Client: The target is a Mytilus transposase helix-turn-helix domain-containing protein: MNSKKKRALKYIVAAIAAKRRMKKVRRNWIKPWLTRRADLGVCQTLLKELSNEDSDSFRNFLRVSPQQFAYLLDMVKDSITKCSTNMRTCITAEERLSLTLRYLATGESYRSLSYSFRIAPSTVCSIIPEVCDALYQALKDTYMKVPSTPEEWEEIATDFYENGIIRIVWGL

The starting design is a 70-residue minibinder: DEISEIFRLLFKIVSGEASDEETERFYELLKEYVREYVGDEDMDSEEMREDLLSGAILGVILFALDEANQ

Here is the predicted structure of the unmutated complex.
């Protein structure tokens, strides 16, 4: 058995586990250090530094390149952006996506993620399955359906990253 | 082996070519690998089956994104 199938299975297990954990939500009041996410959260500090200066470390942290991150963000931002809330601060689509990808990459506890991203654990618990569903809906038709016409293949050929991804999926 | 069978069956399901027996085999195999991570949920519910399939699809795509960086 090759190691690629075992690594892919690890992603599958993480994605399923993410969707099944949402029912254990506990309400917490806002702690002051959580309100400083925009200045001090890992998405606004470390990830910005890595994206600009060290793309290899960015990829190690989230298991996608900065370019793949931007691509995913563009595909899902409208479905995961929340602008109106009684909460003190709005958690951006970028923060929601980076949180979810870090969870999928590492399997860290929601409390561990809460410390680095400065997002309350109960909110982490609701974001992750929501973003997983958004990613699934956005990606399933492109990467799990083989193009069947020359025109469809020509469209895929103009996007180098999509071509490589489709070939890896079907090579499993 | 079972892991290769999971992927073979997944792609038959996605292609619309899986029999009912092959579809049930996919869920049986995948449930064994996720049982430790999802607790004592009803592993046979329709909600669980939907999550198994959608999670498998998402997981494969995320793996491919990671692999493309290698």
């Amino acid at each position: 058995m090759n190691s690629k199938k075992k690594r892919a299975l690890k992603y599958i297990v993480a994605a399923i586990a993410a969707k099944r954990r949402m029912k254990k939500v506990r309400r917490n009041w806002i702690k002051p250090w959580l309100t400083r996410r925009a200045d001090l959260g890992v998405c606004q500090t470390l990830l910005k530094e890595l994206s600009n200066e060290d793309s290899d470390s960015f990829r190690n942290f989230l298991r996608v390149s900065p370019q793949q991150f931007a691509y995913l963000l563009d595909m899902v931002k409208d479905s995961i952006t929340k602008c109106s809330t009684n909460m003190r601060t709005c958690i951006t689509a970028e923060e929601r996506l980076s949180l979810t990808l870090r969870y999928l990459a590492t399997g860290e506890s929601y409390r561990s993620l809460s410390y680095s991203f400065r997002i309350a654990p109960s909110t982490v618990c609701s974001i992750i399955p929501e973003v997983c569903d958004a990613l699934y809906q956005a990606l399933k038709d492109t990467y799990m359906k083989v193009p069947s016409t020359p025109e469809e293949w020509e469209e895929i050929a103009t996007d180098f990253y999509e071509n490589g991804i489709i070939r890896i999926v079907w090579g499993l | 082996d079972e892991i290769s069978e999971i992927f073979r069956l997944l792609f038959k399901i996605v292609s619309g070519e899986a029999s009912d027996e092959e579809t049930e085999r996919f869920y049986e195999l995948l449930k064994e690998y996720v049982r430790e991570y999802v607790g004592d949920e009803d592993m046979d519910s329709e909600e669980m089956r939907e999550d198994l399939l959608s999670g498998a699809i998402l997981g494969v795509i995320l793996f491919a994104l990671d692999e493309a960086n290698q």

Where do they meet?

Consultant: Every structure and outcome here is a model's prediction, not an experimental finding. The binder's first two helices lie along the target's N-terminal helix, with the first also reaching target M144 and W170. Its third helix runs from target R20 and Y136, across largely nonpolar surface, to target R7, R59 and R63.

Client: What does M48W, in the third helix, do?

Consultant: The calculation strongly disfavors it. Methionine rests against target R20, whereas the tryptophan mutant cannot be placed reliably. The bulky ring may be hard to accommodate in this sequence. The starting design remains the current lead.

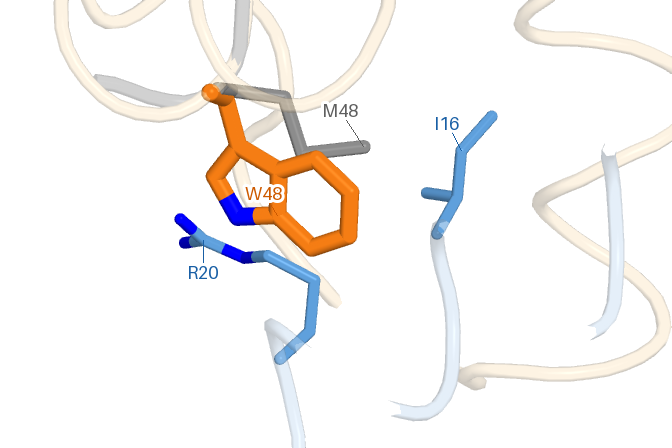
M48W is laid onto the earlier design's pose, with the old side chain gray, the new one orange, and target I16 and R20 blue. Only one of the repeated predictions is pictured each time, with dashes for its possible hydrogen bonds; the text goes by what most predictions agree on, which may be fewer bonds.

Client: And S54K, further along that helix?

Consultant: It is strongly favored and becomes the current lead. Both side chains touch target Y136, and lysine's longer chain may cover the ring better. Binder E41 loses its salt bridge to target R20, and binder L58 leaves target A15, so the contacts alone don't explain the gain.

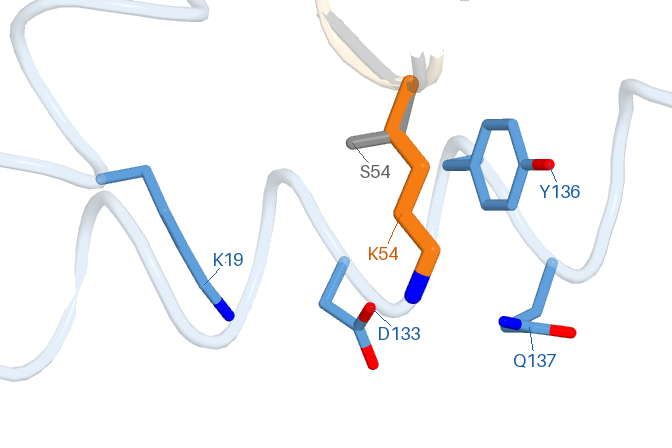
S54K is shown with target K19, D133, Y136 and Q137.

Client: With K54 in place, how does L58M fare?

Consultant: It is heavily disfavored. This third-helix leucine sits against target C132 and L135, and methionine leaves the binder's placement uncertain. Both are hydrophobic, so leucine's branched shape probably matters.

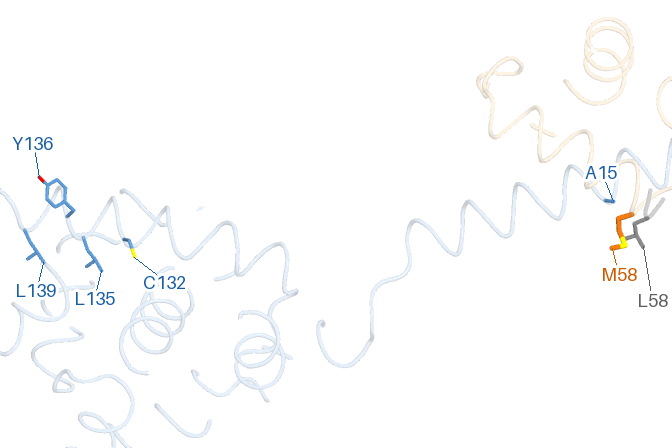
L58M appears among target A15, C132, L135, Y136 and L139.

Client: What about F7E, in the first helix?

Consultant: The calculation disfavors it by a wide margin. The phenylalanine contacts target K5, A8, I12 and L172, while glutamate yields no dependable arrangement. Burying a charge in that mostly nonpolar patch is likely costly.

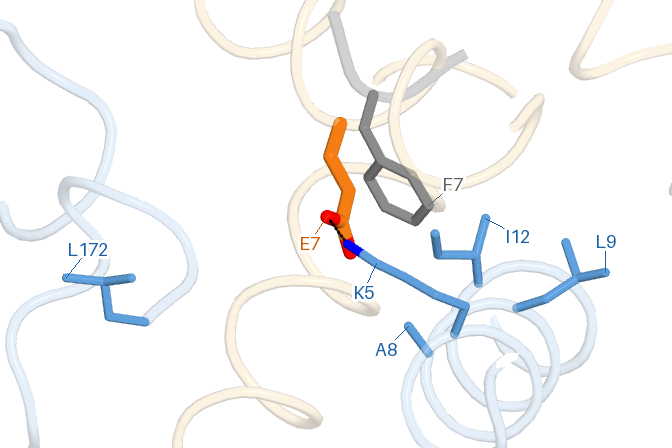
F7E is drawn with target K5, A8, L9, I12 and L172.

Client: And F7L?

Consultant: Disfavored too, though less severely. Leucine only grazes target I12 and gives up the ring's other contacts. Nearby, binder S4 trades packing for a hydrogen bond with target K5. Position 7 seems to need reach as well as hydrophobicity.

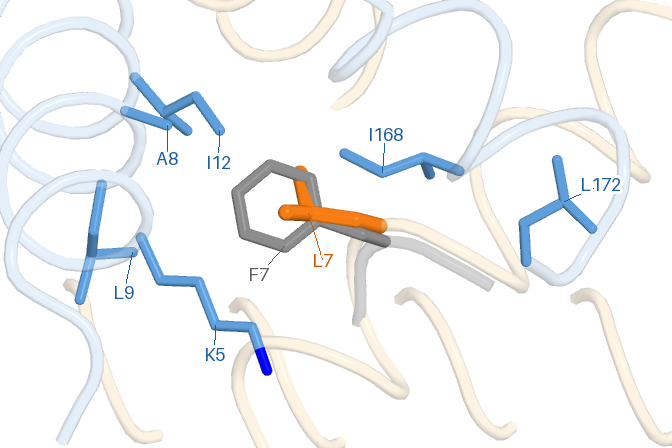
F7L is shown beside target K5, A8, I12 and L172.

Client: What happens with E47Y, in the third helix?

Consultant: The calculation is indifferent, so the current lead keeps E47. Glutamate just brushes target R20, while tyrosine lies against target I16, K19 and R20. Those added contacts bring no evident benefit.

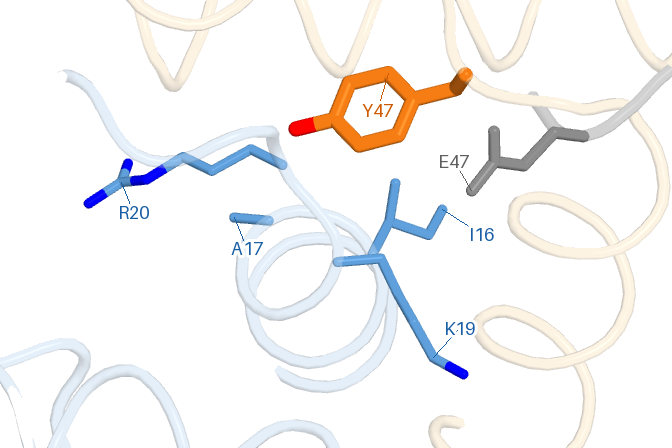
E47Y is shown near target I16, A17, K19 and R20, with the old binder laid onto the new pose.

Client: How about F63N, later in that helix?

Consultant: This mutant is strongly disfavored. Asparagine keeps the ring's contacts with target R7, A8 and Y11 but loses target K4, I168 and L172. A small polar group apparently cannot bridge the target's two terminal regions as phenylalanine does.

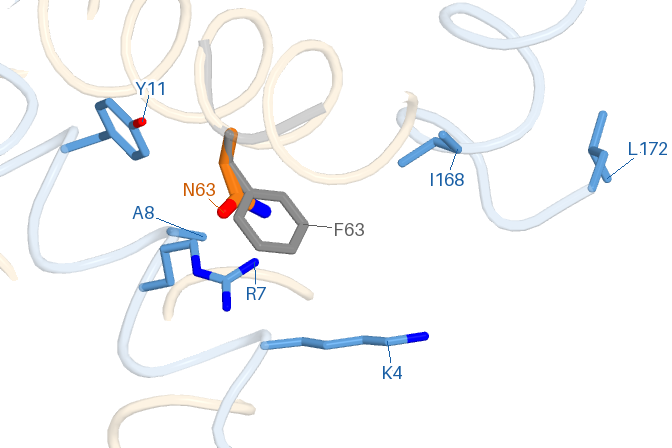
F63N appears with target K4, R7, A8, Y11, I168 and L172.

Client: What does D51T do in the same helix?

Consultant: It comes out about even and is not kept. Aspartate touches target K19 and forms a salt bridge with target R20; threonine touches target I16 and K19. New nonpolar contact may offset the lost charge pair.

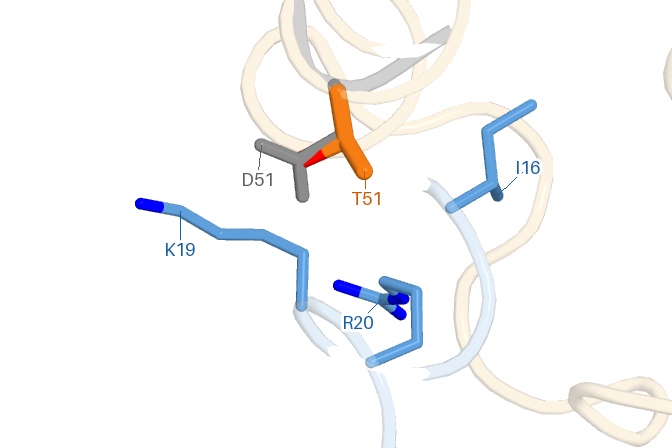
D51T is drawn beside target I16, K19 and R20.

Client: And Y37V, in the second helix?

Consultant: Neither favored nor disfavored, so Y37 stays. Valine preserves the contact with target V13 and adds target A17, suggesting that a small hydrophobic group suffices here.

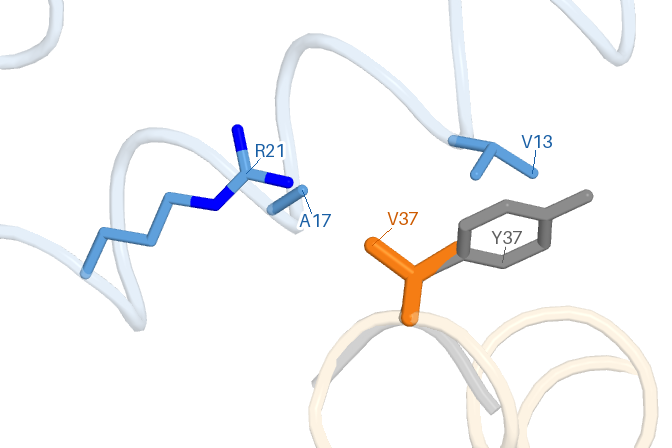
Y37V is shown with target V13, A17 and R21.

Client: What about L65I, near the end of the third helix?

Consultant: It is essentially a tie, leaving the current lead unchanged. Leucine contacts target Q68, L72 and I165, and its backbone hydrogen-bonds to that glutamine. Isoleucine retains only I165, which binder A64 now touches too. The lost contacts appear dispensable or compensated.

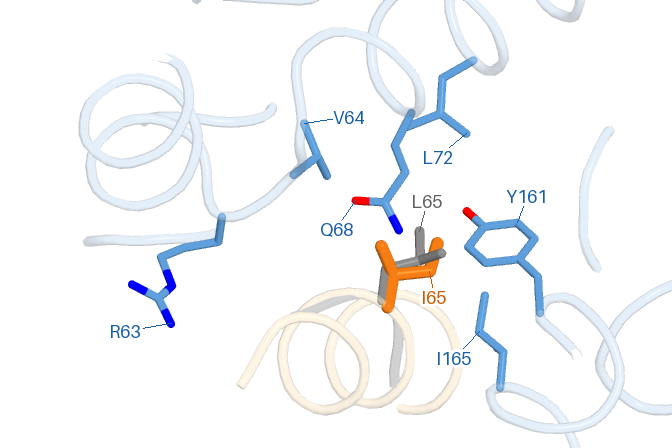
L65I appears with target Q68, L72, Y161 and I165.

Client: How does N69D, at that helix's tip, fare?

Consultant: It is disfavored by the calculation. Asparagine touches target R59 and hydrogen-bonds to target Q68. Aspartate touches both, replacing that bond with a salt bridge to R59 and hydrogen bonds to target S65. These contacts don't explain the setback, though stripping water from a charge could contribute.

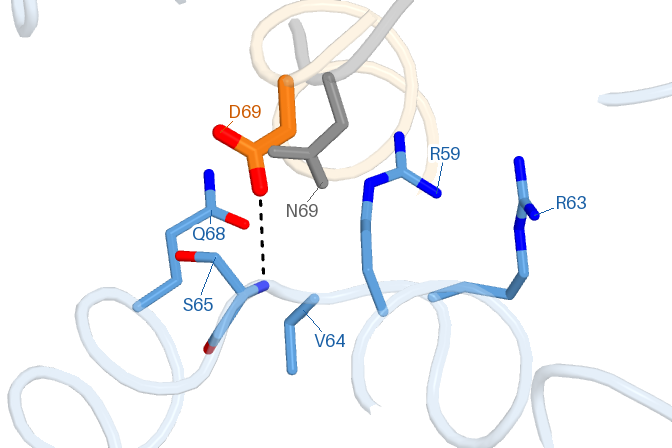
N69D is drawn among target R59, R63, V64, S65 and Q68.

Client: What does M48W do on the current lead, which carries K54?

Consultant: Here the calculation favors it, and this mutant becomes the current lead. Tryptophan leans on target R20 as methionine does, and its broad ring may suit arginine's flat, charged group. Only S54K separates this from the earlier M48W mutant, so the effect seems to depend on position 54, although the contacts don't show how.

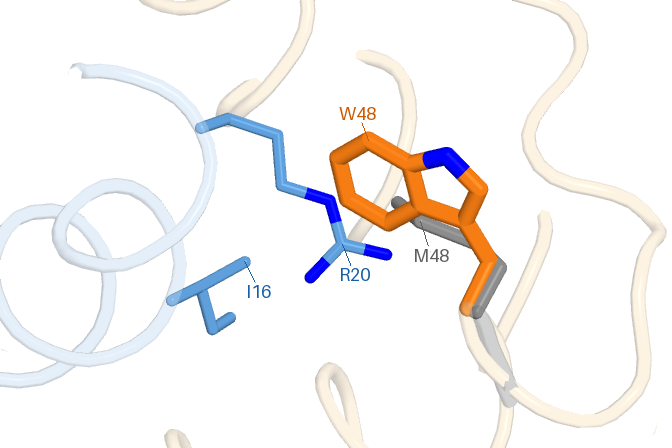
M48W is shown beside target I16 and R20.

Client: With K54 and W48 carried forward, what about F63L?

Consultant: It is sharply disfavored. Phenylalanine reaches from target K4 and Y11 to target I168 and L172; with leucine, no trustworthy complex emerges. Hydrophobicity alone appears insufficient.

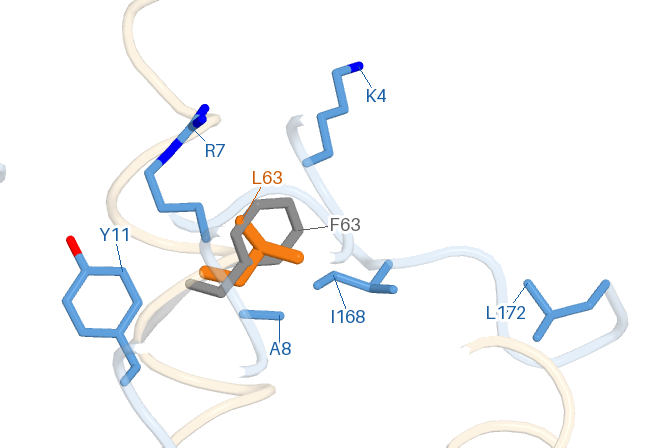
F63L appears among target K4, R7, A8, Y11, I168 and L172.

Client: And F63E?

Consultant: The calculation strongly disfavors that as well, and the binder's position is unresolved. Glutamate could in principle pair with target K4 or R7, but it probably cannot replace the ring against target A8, I168 and L172.

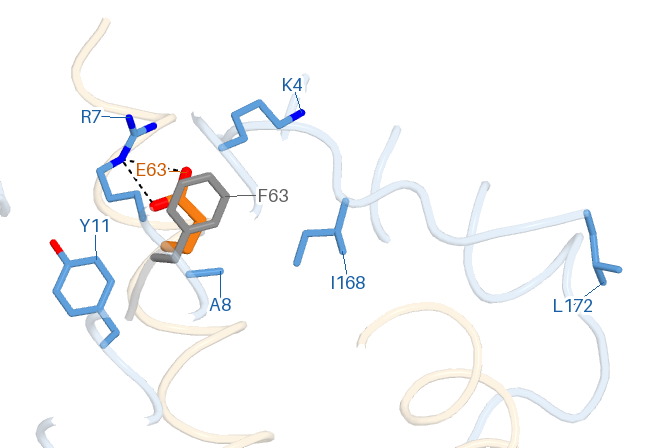
F63E is drawn with target K4, R7, A8, Y11, I168 and L172.

Client: What does F11Y do in the binder's first helix?

Consultant: That edit is disfavored. Tyrosine keeps phenylalanine's contacts with target M144, V169, W170 and L172, adding a hydrogen bond to the V169 backbone. Elsewhere, binder D51 loses its salt bridges to target K19 and R20. That loss, or burial of the hydroxyl, may outweigh the new bond.

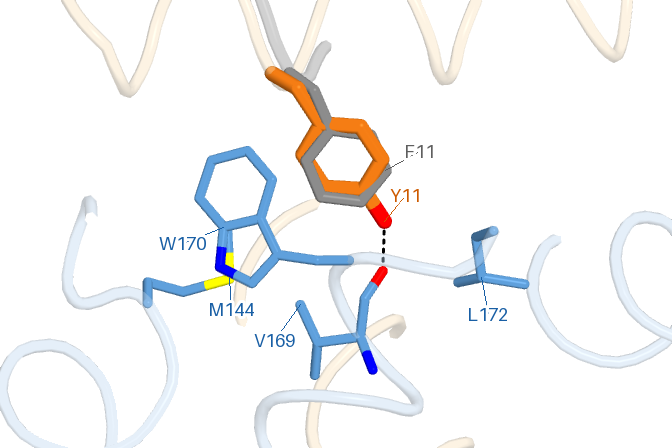
F11Y is shown with target M144, V169, W170 and L172.

Client: How about K54I?

Consultant: It is strongly disfavored. Isoleucine still touches target Y136, while binder V38 and L62 lose target A17 and L104, respectively, and binder L58 regains target A15. Serine, lysine and isoleucine all reach Y136, so lysine's advantage may lie in its length or its charge, with target D133 nearby, though no salt bridge is modelled.

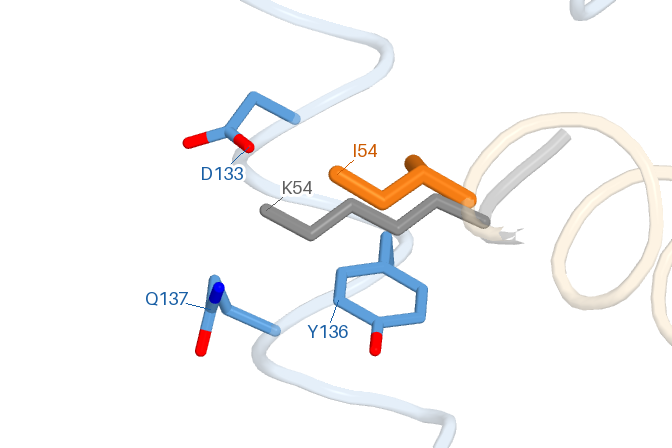
K54I appears beside target D133, Y136 and Q137.

Client: Which design comes out best overall?

Consultant: The one carrying S54K and M48W, which is strongly favored over the start and has a confidently predicted interface: DEISEIFRLLFKIVSGEASDEETERFYELLKEYVREYVGDEDMDSEEWREDLLKGAILGVILFALDEANQ

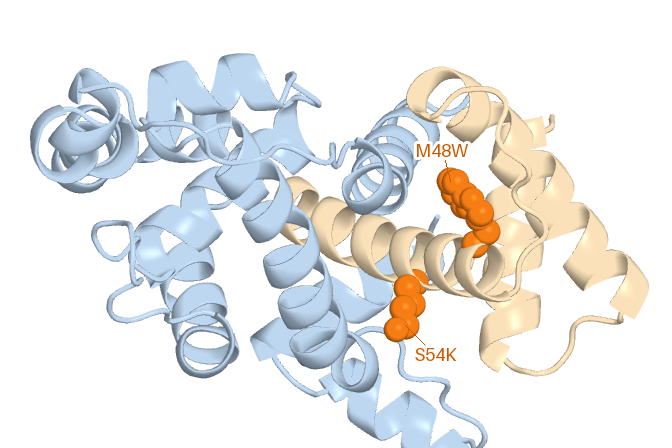
The whole final complex is shown with the target pale blue, the binder pale orange, and the S54K and M48W side chains as orange spheres.

Client: So what does this target want from a binder?

Consultant: The predictions favor a closely fitted hydrophobic core: binder F7 against target I12 and L172, binder F11 against target M144 and W170, binder L58 against target C132 and L135, and binder F63 between the target's terminal regions. Beside that core, they favor lysine at binder position 54 and, with it present, tryptophan at 48. Binder D66 and E67 pair with basic target residues, though no edit tests them.

Binder positions 37, 47, 51 and 65 tolerate the edits tried. The predictions argue against smaller or polar replacements for binder F7 and F63, tyrosine at 11, isoleucine at 54, methionine at 58 and aspartate at 69, even where an edit adds a hydrogen bond or salt bridge.